# Fitting a minibinder to an Oscillospiraceae isochorismatase

The surface this binder covers on an Oscillospiraceae isochorismatase combines a phenylalanine-rich patch, a short, largely nonpolar helix and a loop bearing an arginine. The 67-residue minibinder meets it mainly with its third and fourth helices and the loop leading into the third. Every structure and binding outcome here comes from computation, not from measurement.

Target sequence (possibly one domain of the protein): MPDHNALLVIELQNDFLWEQRKEKFPYPTEALIQAVNAEIDARSADGWDVIYIAQIFPDTPSNHIIFDFCIEGTEGAKLYSGLHVASELYFEKNVADTFLAKDFAAFMEQQGYSHIELCGTDEAGSIAATAKGALKTGAAVSIRKNCVASRFPANKLAPIRYELKTLGVQYV

Starting binder: MSLAERFLRLSREARRRLREIAEKLERAEEEDVDPIALAIEIVRSLQERGLEDEFDAFFEEERRRRR

Each variant makes replacements in the running best, initially the starting binder, and is compared with it.

## Variant 1

Binder Ile36, in helix 3, rests against target Phe16, Gln55 and Phe69, while binder Asp53, in helix 4, has no lasting contact. What does p.Ile36Val + p.Asp53Glu do?

The result is a predicted gain, and this variant becomes the running best. Val36 keeps the same partners, Glu53 stays off the target, and binder Val43 now reaches target Pro58. The smaller valine may sit more comfortably, though neither replacement is tested alone.

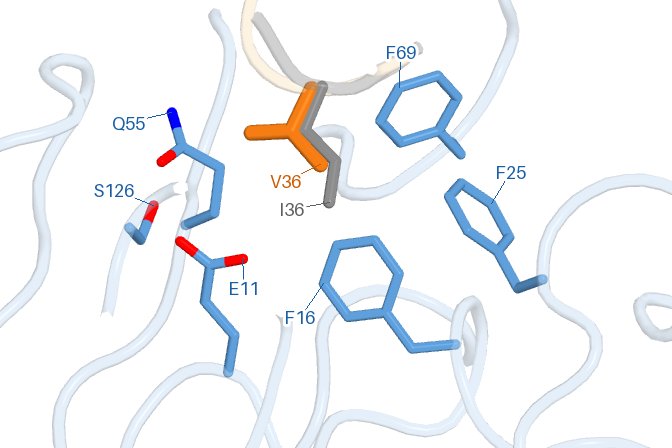
Binder p.Ile36Val near target Phe16, Gln55 and Phe69, with the old side chain gray, the new one orange and target residues blue. Throughout, dashed lines are the polar contacts of just the one model drawn; the description keeps to bonds found in a majority of the models.

## Variant 2

In helix 2, binder Ile21 grazes target Ile66, and in the following loop binder Glu31 grazes target Lys156. How does p.Ile21Leu + p.Glu31Asp compare?

It is predicted to impair binding and is dropped. Leu21 settles against target Ile66 and Asp31 against Pro153, while binder Asp32 switches its salt bridge from target Arg151 to Lys156. The added contacts do not explain the loss.

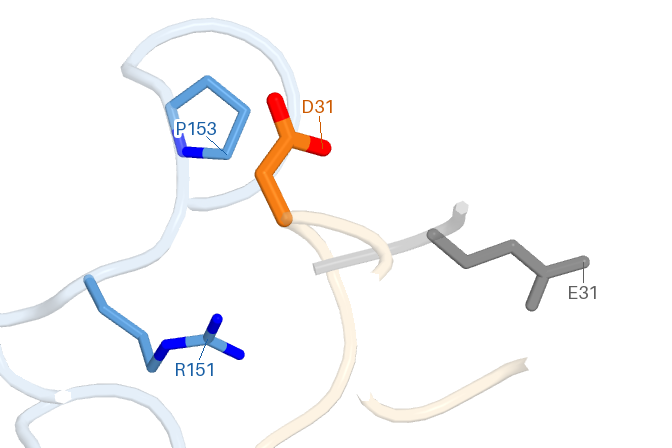
Binder p.Glu31Asp near target Arg151 and Pro153, with the old binder laid onto the new pose.

## Variant 3

What follows from p.Asp32Leu + p.Val36Leu, given that binder Asp32 pairs with target Arg151 and binder Val36 touches target Phe16, Gln55 and Phe69?

The pair is computed to be unfavorable. Leu32 lies against target Pro153 with no salt bridge, Leu36 additionally reaches Phe57, and binder Ile40 loses target Asn94. Leucine at 36 may nudge helix 3 out of place, or the loop may miss a polar residue.

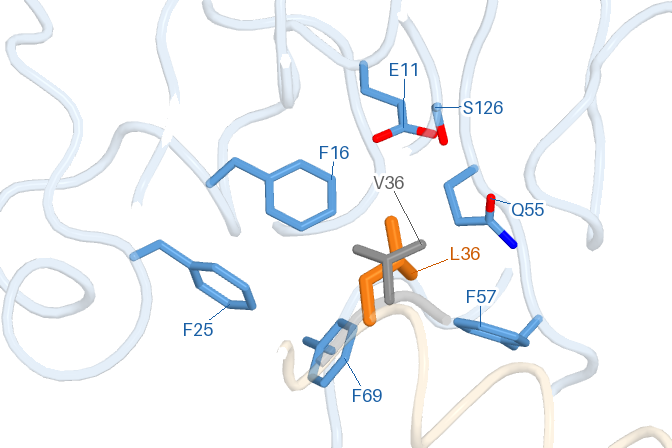
Binder p.Val36Leu among target Phe16, Gln55, Phe57 and Phe69.

## Variant 4

The backbone of binder Val33, in the loop, hydrogen-bonds to target Arg151, and binder Asp56, in helix 4, leans on target Pro61. What is the effect of p.Val33Ile + p.Asp56Asn?

It is predicted to be neutral, so the running best stands. Ile33 only brushes target Arg151 and Phe152, while Asn56 keeps Pro61. Asparagine closely matches aspartate in shape, and the charge at 56 appears dispensable.

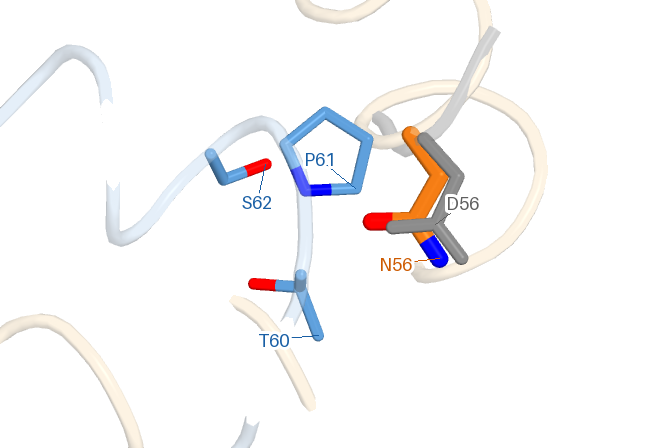
Binder p.Asp56Asn beside target Thr60, Pro61 and Ser62.

## Variant 5

Binder Leu25, in helix 2, contacts target Ile66, and binder Glu60, in helix 4, contacts target Pro61. How does p.Leu25Phe + p.Glu60Asp fare?

This is a predicted loss. Phe25 adds target Phe67, Asp60 retains Pro61, and binder Asp32 loses its salt bridge. The ring may be too bulky, or the shorter aspartate, a poorer helix former, may weaken helix 4.

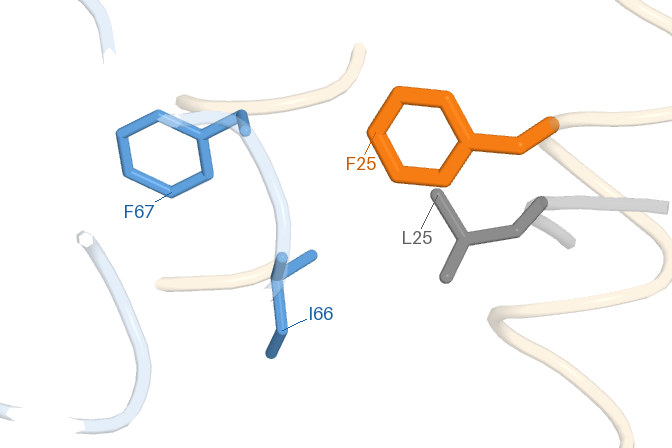
Binder p.Leu25Phe next to target Ile66 and Phe67.

## Variant 6

On helix 4, binder Phe59 covers target Pro61, Ser62, Ile65 and Ile66, and binder Arg63 lies along target Pro61, His64 and Ile65. What happens with p.Phe59Gln + p.Arg63Phe?

The variant is predicted to be strongly deleterious. Gln59 no longer reaches target Ile66, and Phe63 lets go of Pro61. A flexible, polar amide probably covers the target's isoleucines poorly, although the replacement at 63 may contribute.

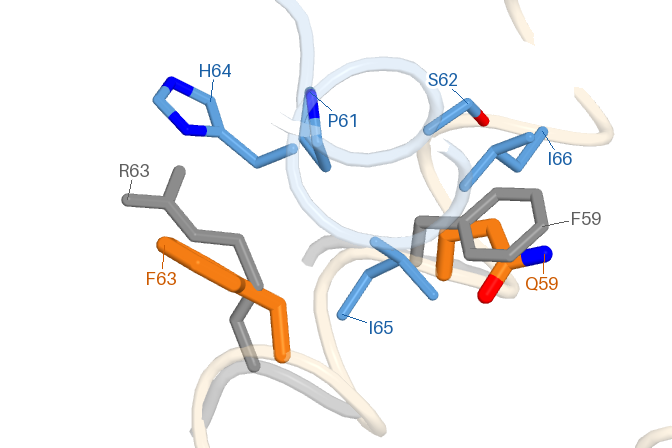
Binder p.Phe59Gln + p.Arg63Phe against target Pro61, Ser62, His64, Ile65 and Ile66.

## Variant 7

Binder Ala39, in helix 3, faces target Phe57, Phe67 and Phe69, while binder Arg66, in helix 4, rests on target Ile65. What does p.Ala39Ile + p.Arg66Lys bring?

It brings a predicted loss. Ile39 meets the same rings, Lys66 scarcely reaches target Ile65, and binder Ile42 loses target Ile66. Where a methyl group already touches the rings, a branched side chain may prop the helix away.

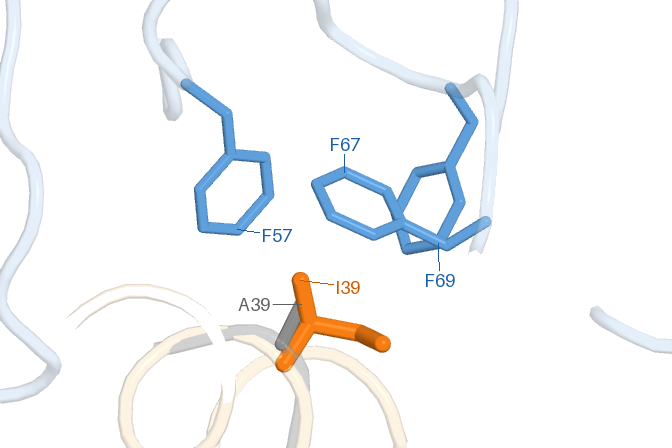
Binder p.Ala39Ile facing target Phe57, Phe67 and Phe69.

## Variant 8

Early in helix 3, binder Pro35 nestles among target Lys24, Phe25, Phe69 and Arg151, while binder Phe59 spans target Pro61, Ser62, Ile65 and Ile66. How does p.Pro35Trp + p.Phe59Gln compare?

It is computed to be highly unfavorable. Trp35 keeps proline's partners, but Gln59 holds only target Ile65, and binder Arg63 and Arg66 lose target His64 and Ile65, respectively. Gln59 is again a suspect, though tryptophan's bulk could also hurt.

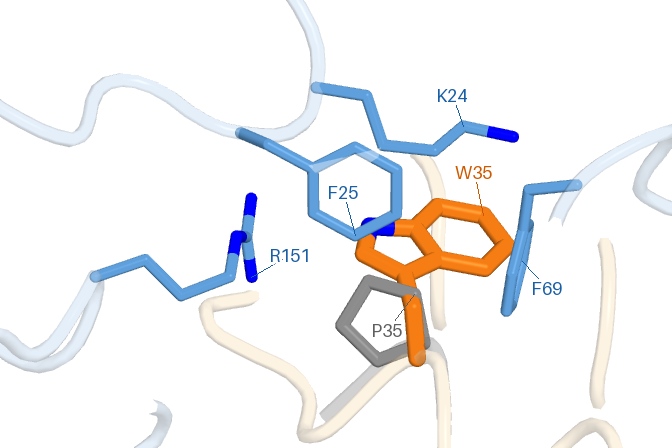
Binder p.Pro35Trp among target Lys24, Phe25, Phe69 and Arg151.

## Variant 9

Binder Asp34, just before helix 3, touches target Phe152, and binder Arg44, within that helix, skims target Val95. What comes of p.Asp34Tyr + p.Arg44Phe?

A large predicted loss follows, and the binder cannot be placed reliably, so its contacts are unknown. Aspartate often caps the start of a helix, a job tyrosine does poorly, but either new ring could be responsible.

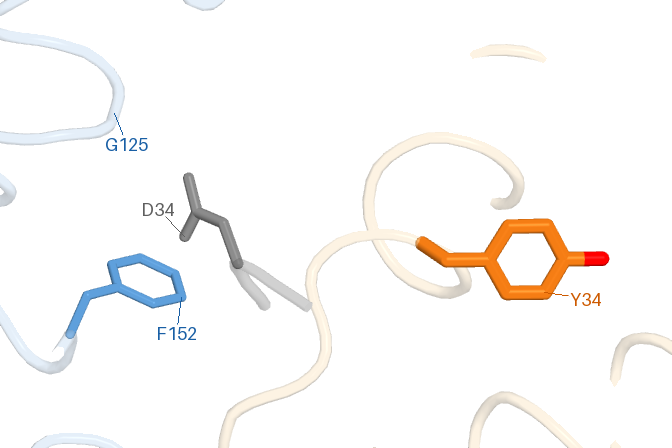
Binder p.Asp34Tyr near target Gly125 and Phe152, with the variant laid onto the earlier design's pose.

## Variant 10

In helix 3, binder Ile40 fits against target Gln55, Phe57, Asn94, Val95 and Ala96, while binder Leu46 lightly touches target Ser62, Asn63 and Ile66. What does p.Ile40Lys + p.Leu46Pro do?

It is predicted to impair binding severely, and no dependable pose emerges. Lysine would put a charge where a nonpolar side chain fits closely, and proline would break the helix's backbone hydrogen bonding. Either might suffice.

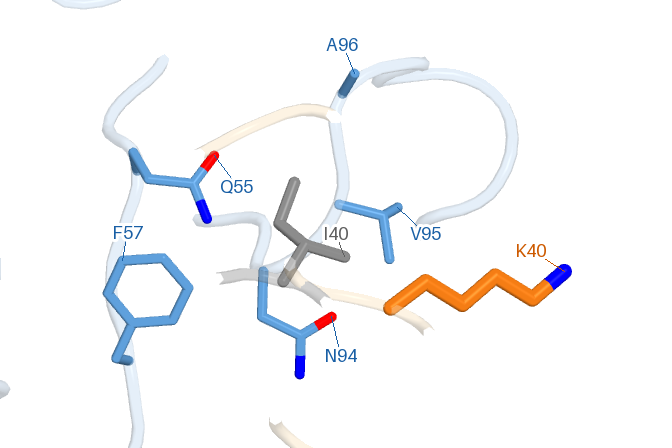
Binder p.Ile40Lys with target Gln55, Phe57, Asn94, Val95 and Ala96.

## Variant 11

With binder Asp34 against target Phe152 and binder Phe55, in helix 4, lacking a stable target contact, how does p.Asp34Glu + p.Phe55Trp fare?

The pair is predicted to be strongly deleterious. Glu34 keeps target Phe152 but also presses against the negatively charged Asp122, while Trp55 stays off the target. Repulsion or poorer helix capping may be involved, or tryptophan may disturb the binder's own core.

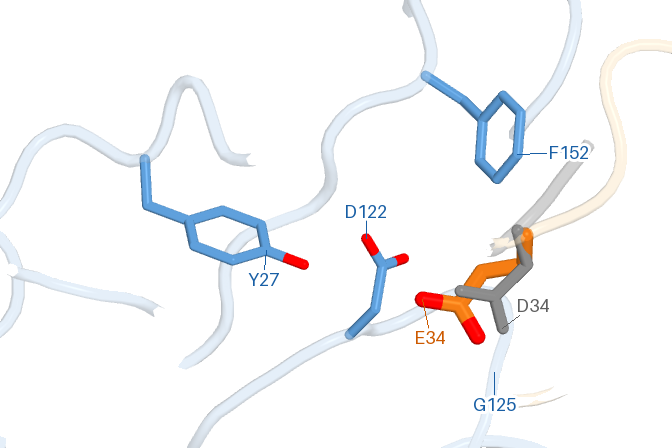
Binder p.Asp34Glu near target Asp122, Gly125 and Phe152.

## Variant 12

Binder Asp32 forms a salt bridge with target Arg151, and binder Arg66 lies on target Ile65. What is the effect of p.Asp32Asn + p.Arg66Glu?

Predicted binding is essentially unchanged, and the running best stays. Asn32 hydrogen-bonds to target Arg151 and touches Phe152, while Glu66 hardly meets Ile65. Unless the effects cancel, neither the salt bridge nor the positive charge at 66 is essential.

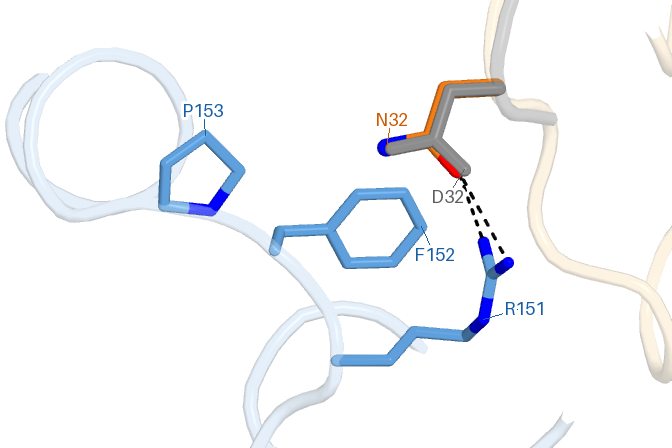
Binder p.Asp32Asn beside target Arg151, Phe152 and Pro153.

## Variant 13

What happens when p.Asp32Met + p.Phe59His replaces the binder's partner for target Arg151 and its ring over target Pro61, Ser62, Ile65 and Ile66?

The outcome is a large predicted loss, with no trustworthy placement. Histidine is aromatic but smaller and more polar than phenylalanine. Together with the glutamine variants, this suggests that 59 needs a nonpolar ring, though Met32 may share the blame.

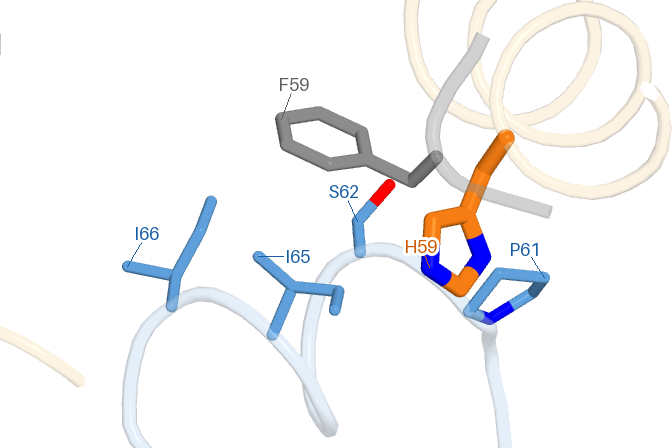
Binder p.Phe59His near target Pro61, Ser62, Ile65 and Ile66, with the variant laid onto the earlier design's pose.

## Variant 14

In helix 3, binder Ala37 makes no consistent contact, while binder Val43 meets target Phe57, Pro58 and Phe67. How does p.Ala37Val + p.Val43Ile compare?

It is computed to be unfavorable. Val37 grazes target Ala96 and Gly125, Ile43 keeps both phenylalanines but not Pro58, and binder Ala39 loses target Phe69. The extra carbon at 43 may lift the helix from the aromatic patch.

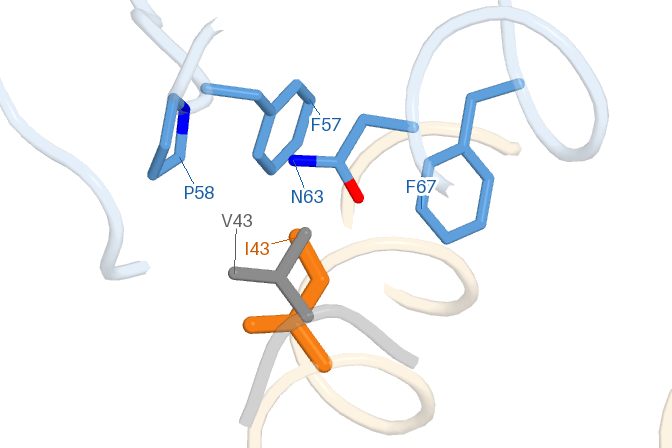
Binder p.Val43Ile near target Phe57, Pro58, Asn63 and Phe67.

## Variant 15

Binder Val36 sits against target Phe16, Gln55 and Phe69, and binder Phe55 has no steady hold on the target. What does p.Val36Pro + p.Phe55Ser do?

It is predicted to impair binding greatly, leaving the pose unresolved. A proline directly after binder Pro35 may distort the start of helix 3, and serine at 55 may leave a cavity within the binder.

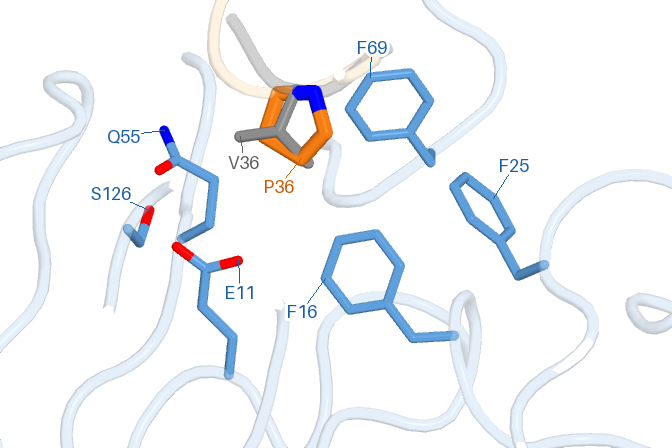
Binder p.Val36Pro near target Phe16, Gln55 and Phe69.

## Variant 16

Given that binder Val43 touches target Phe57, Pro58 and Phe67, and binder Arg66 touches target Ile65, what follows from p.Val43Ile + p.Arg66Ala?

The variant is predicted to be deleterious. Ile43 trades target Pro58 for Asn63, Ala66 makes no lasting contact, and binder Ala39 again loses target Phe69. Since 66 tolerates glutamate in variant 12, the recurring Ile43 is the likelier cause.

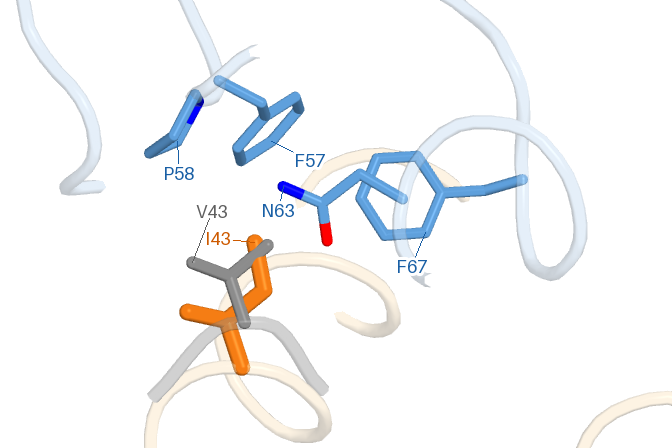
Binder p.Val43Ile with target Phe57, Pro58, Asn63 and Phe67.

## Variant 17

Binder Ala37 has no regular target partner, while binder Arg63 runs along target Pro61, His64 and Ile65. How does p.Ala37Val + p.Arg63Tyr fare?

It is predicted to improve binding and becomes the running best. Val37 brushes target Ala96 and Gly125. Tyr63 keeps arginine's partners and adds a hydrogen bond to target His64, so a ring with a polar tip plausibly suits this spot. Val37 also appears in a predicted loss, which points toward Tyr63 without isolating it. The gain comes even though binder Asp32 loses its salt bridge and binder Asp34 nears target Asp122.

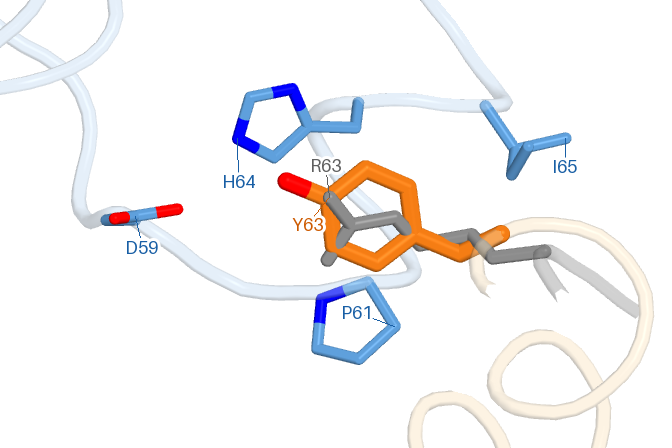
Binder p.Arg63Tyr beside target Asp59, Pro61, His64 and Ile65.

## What this target wants

The overall best is variant 17, carrying p.Ile36Val + p.Ala37Val + p.Asp53Glu + p.Arg63Tyr. It shows a large predicted gain over the start, with a confidently modelled interface.

Final binder: MSLAERFLRLSREARRRLREIAEKLERAEEEDVDPVVLAIEIVRSLQERGLEEEFDAFFEEEYRRRR

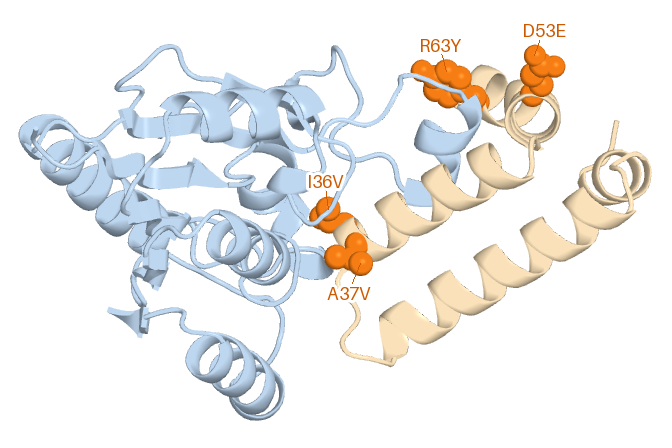
The final complex, with the target pale blue, the binder pale orange and side chains that differ from the start as orange spheres.

Because replacements come in pairs, preferences at single positions are inferences. On binder helix 3, the predictions favor compact nonpolar side chains: Pro35, Val36, Ala39 and Val43 against the patch formed by target Phe16, Phe25, Phe57, Phe67 and Phe69, with Ile40 reaching target Val95 and Ala96. On helix 4, they favor a nonpolar ring, Phe59, over target Ile65 and Ile66, and Tyr63 hydrogen-bonded to target His64. Binder Phe55 appears worth keeping, perhaps for the fold.

In the binder's loop, the predictions favor Asp34 and accept aspartate or asparagine at 32. Binder positions 56 and 66 seem tolerant of charge changes, and the salt bridge to target Arg151 appears optional.

The predictions disfavor extra bulk at binder positions 34, 35, 36, 39 and 43, polar residues at 59, a charge at 40 and new prolines in helix 3. Close fit seems to matter more to this target than simply reaching additional residues.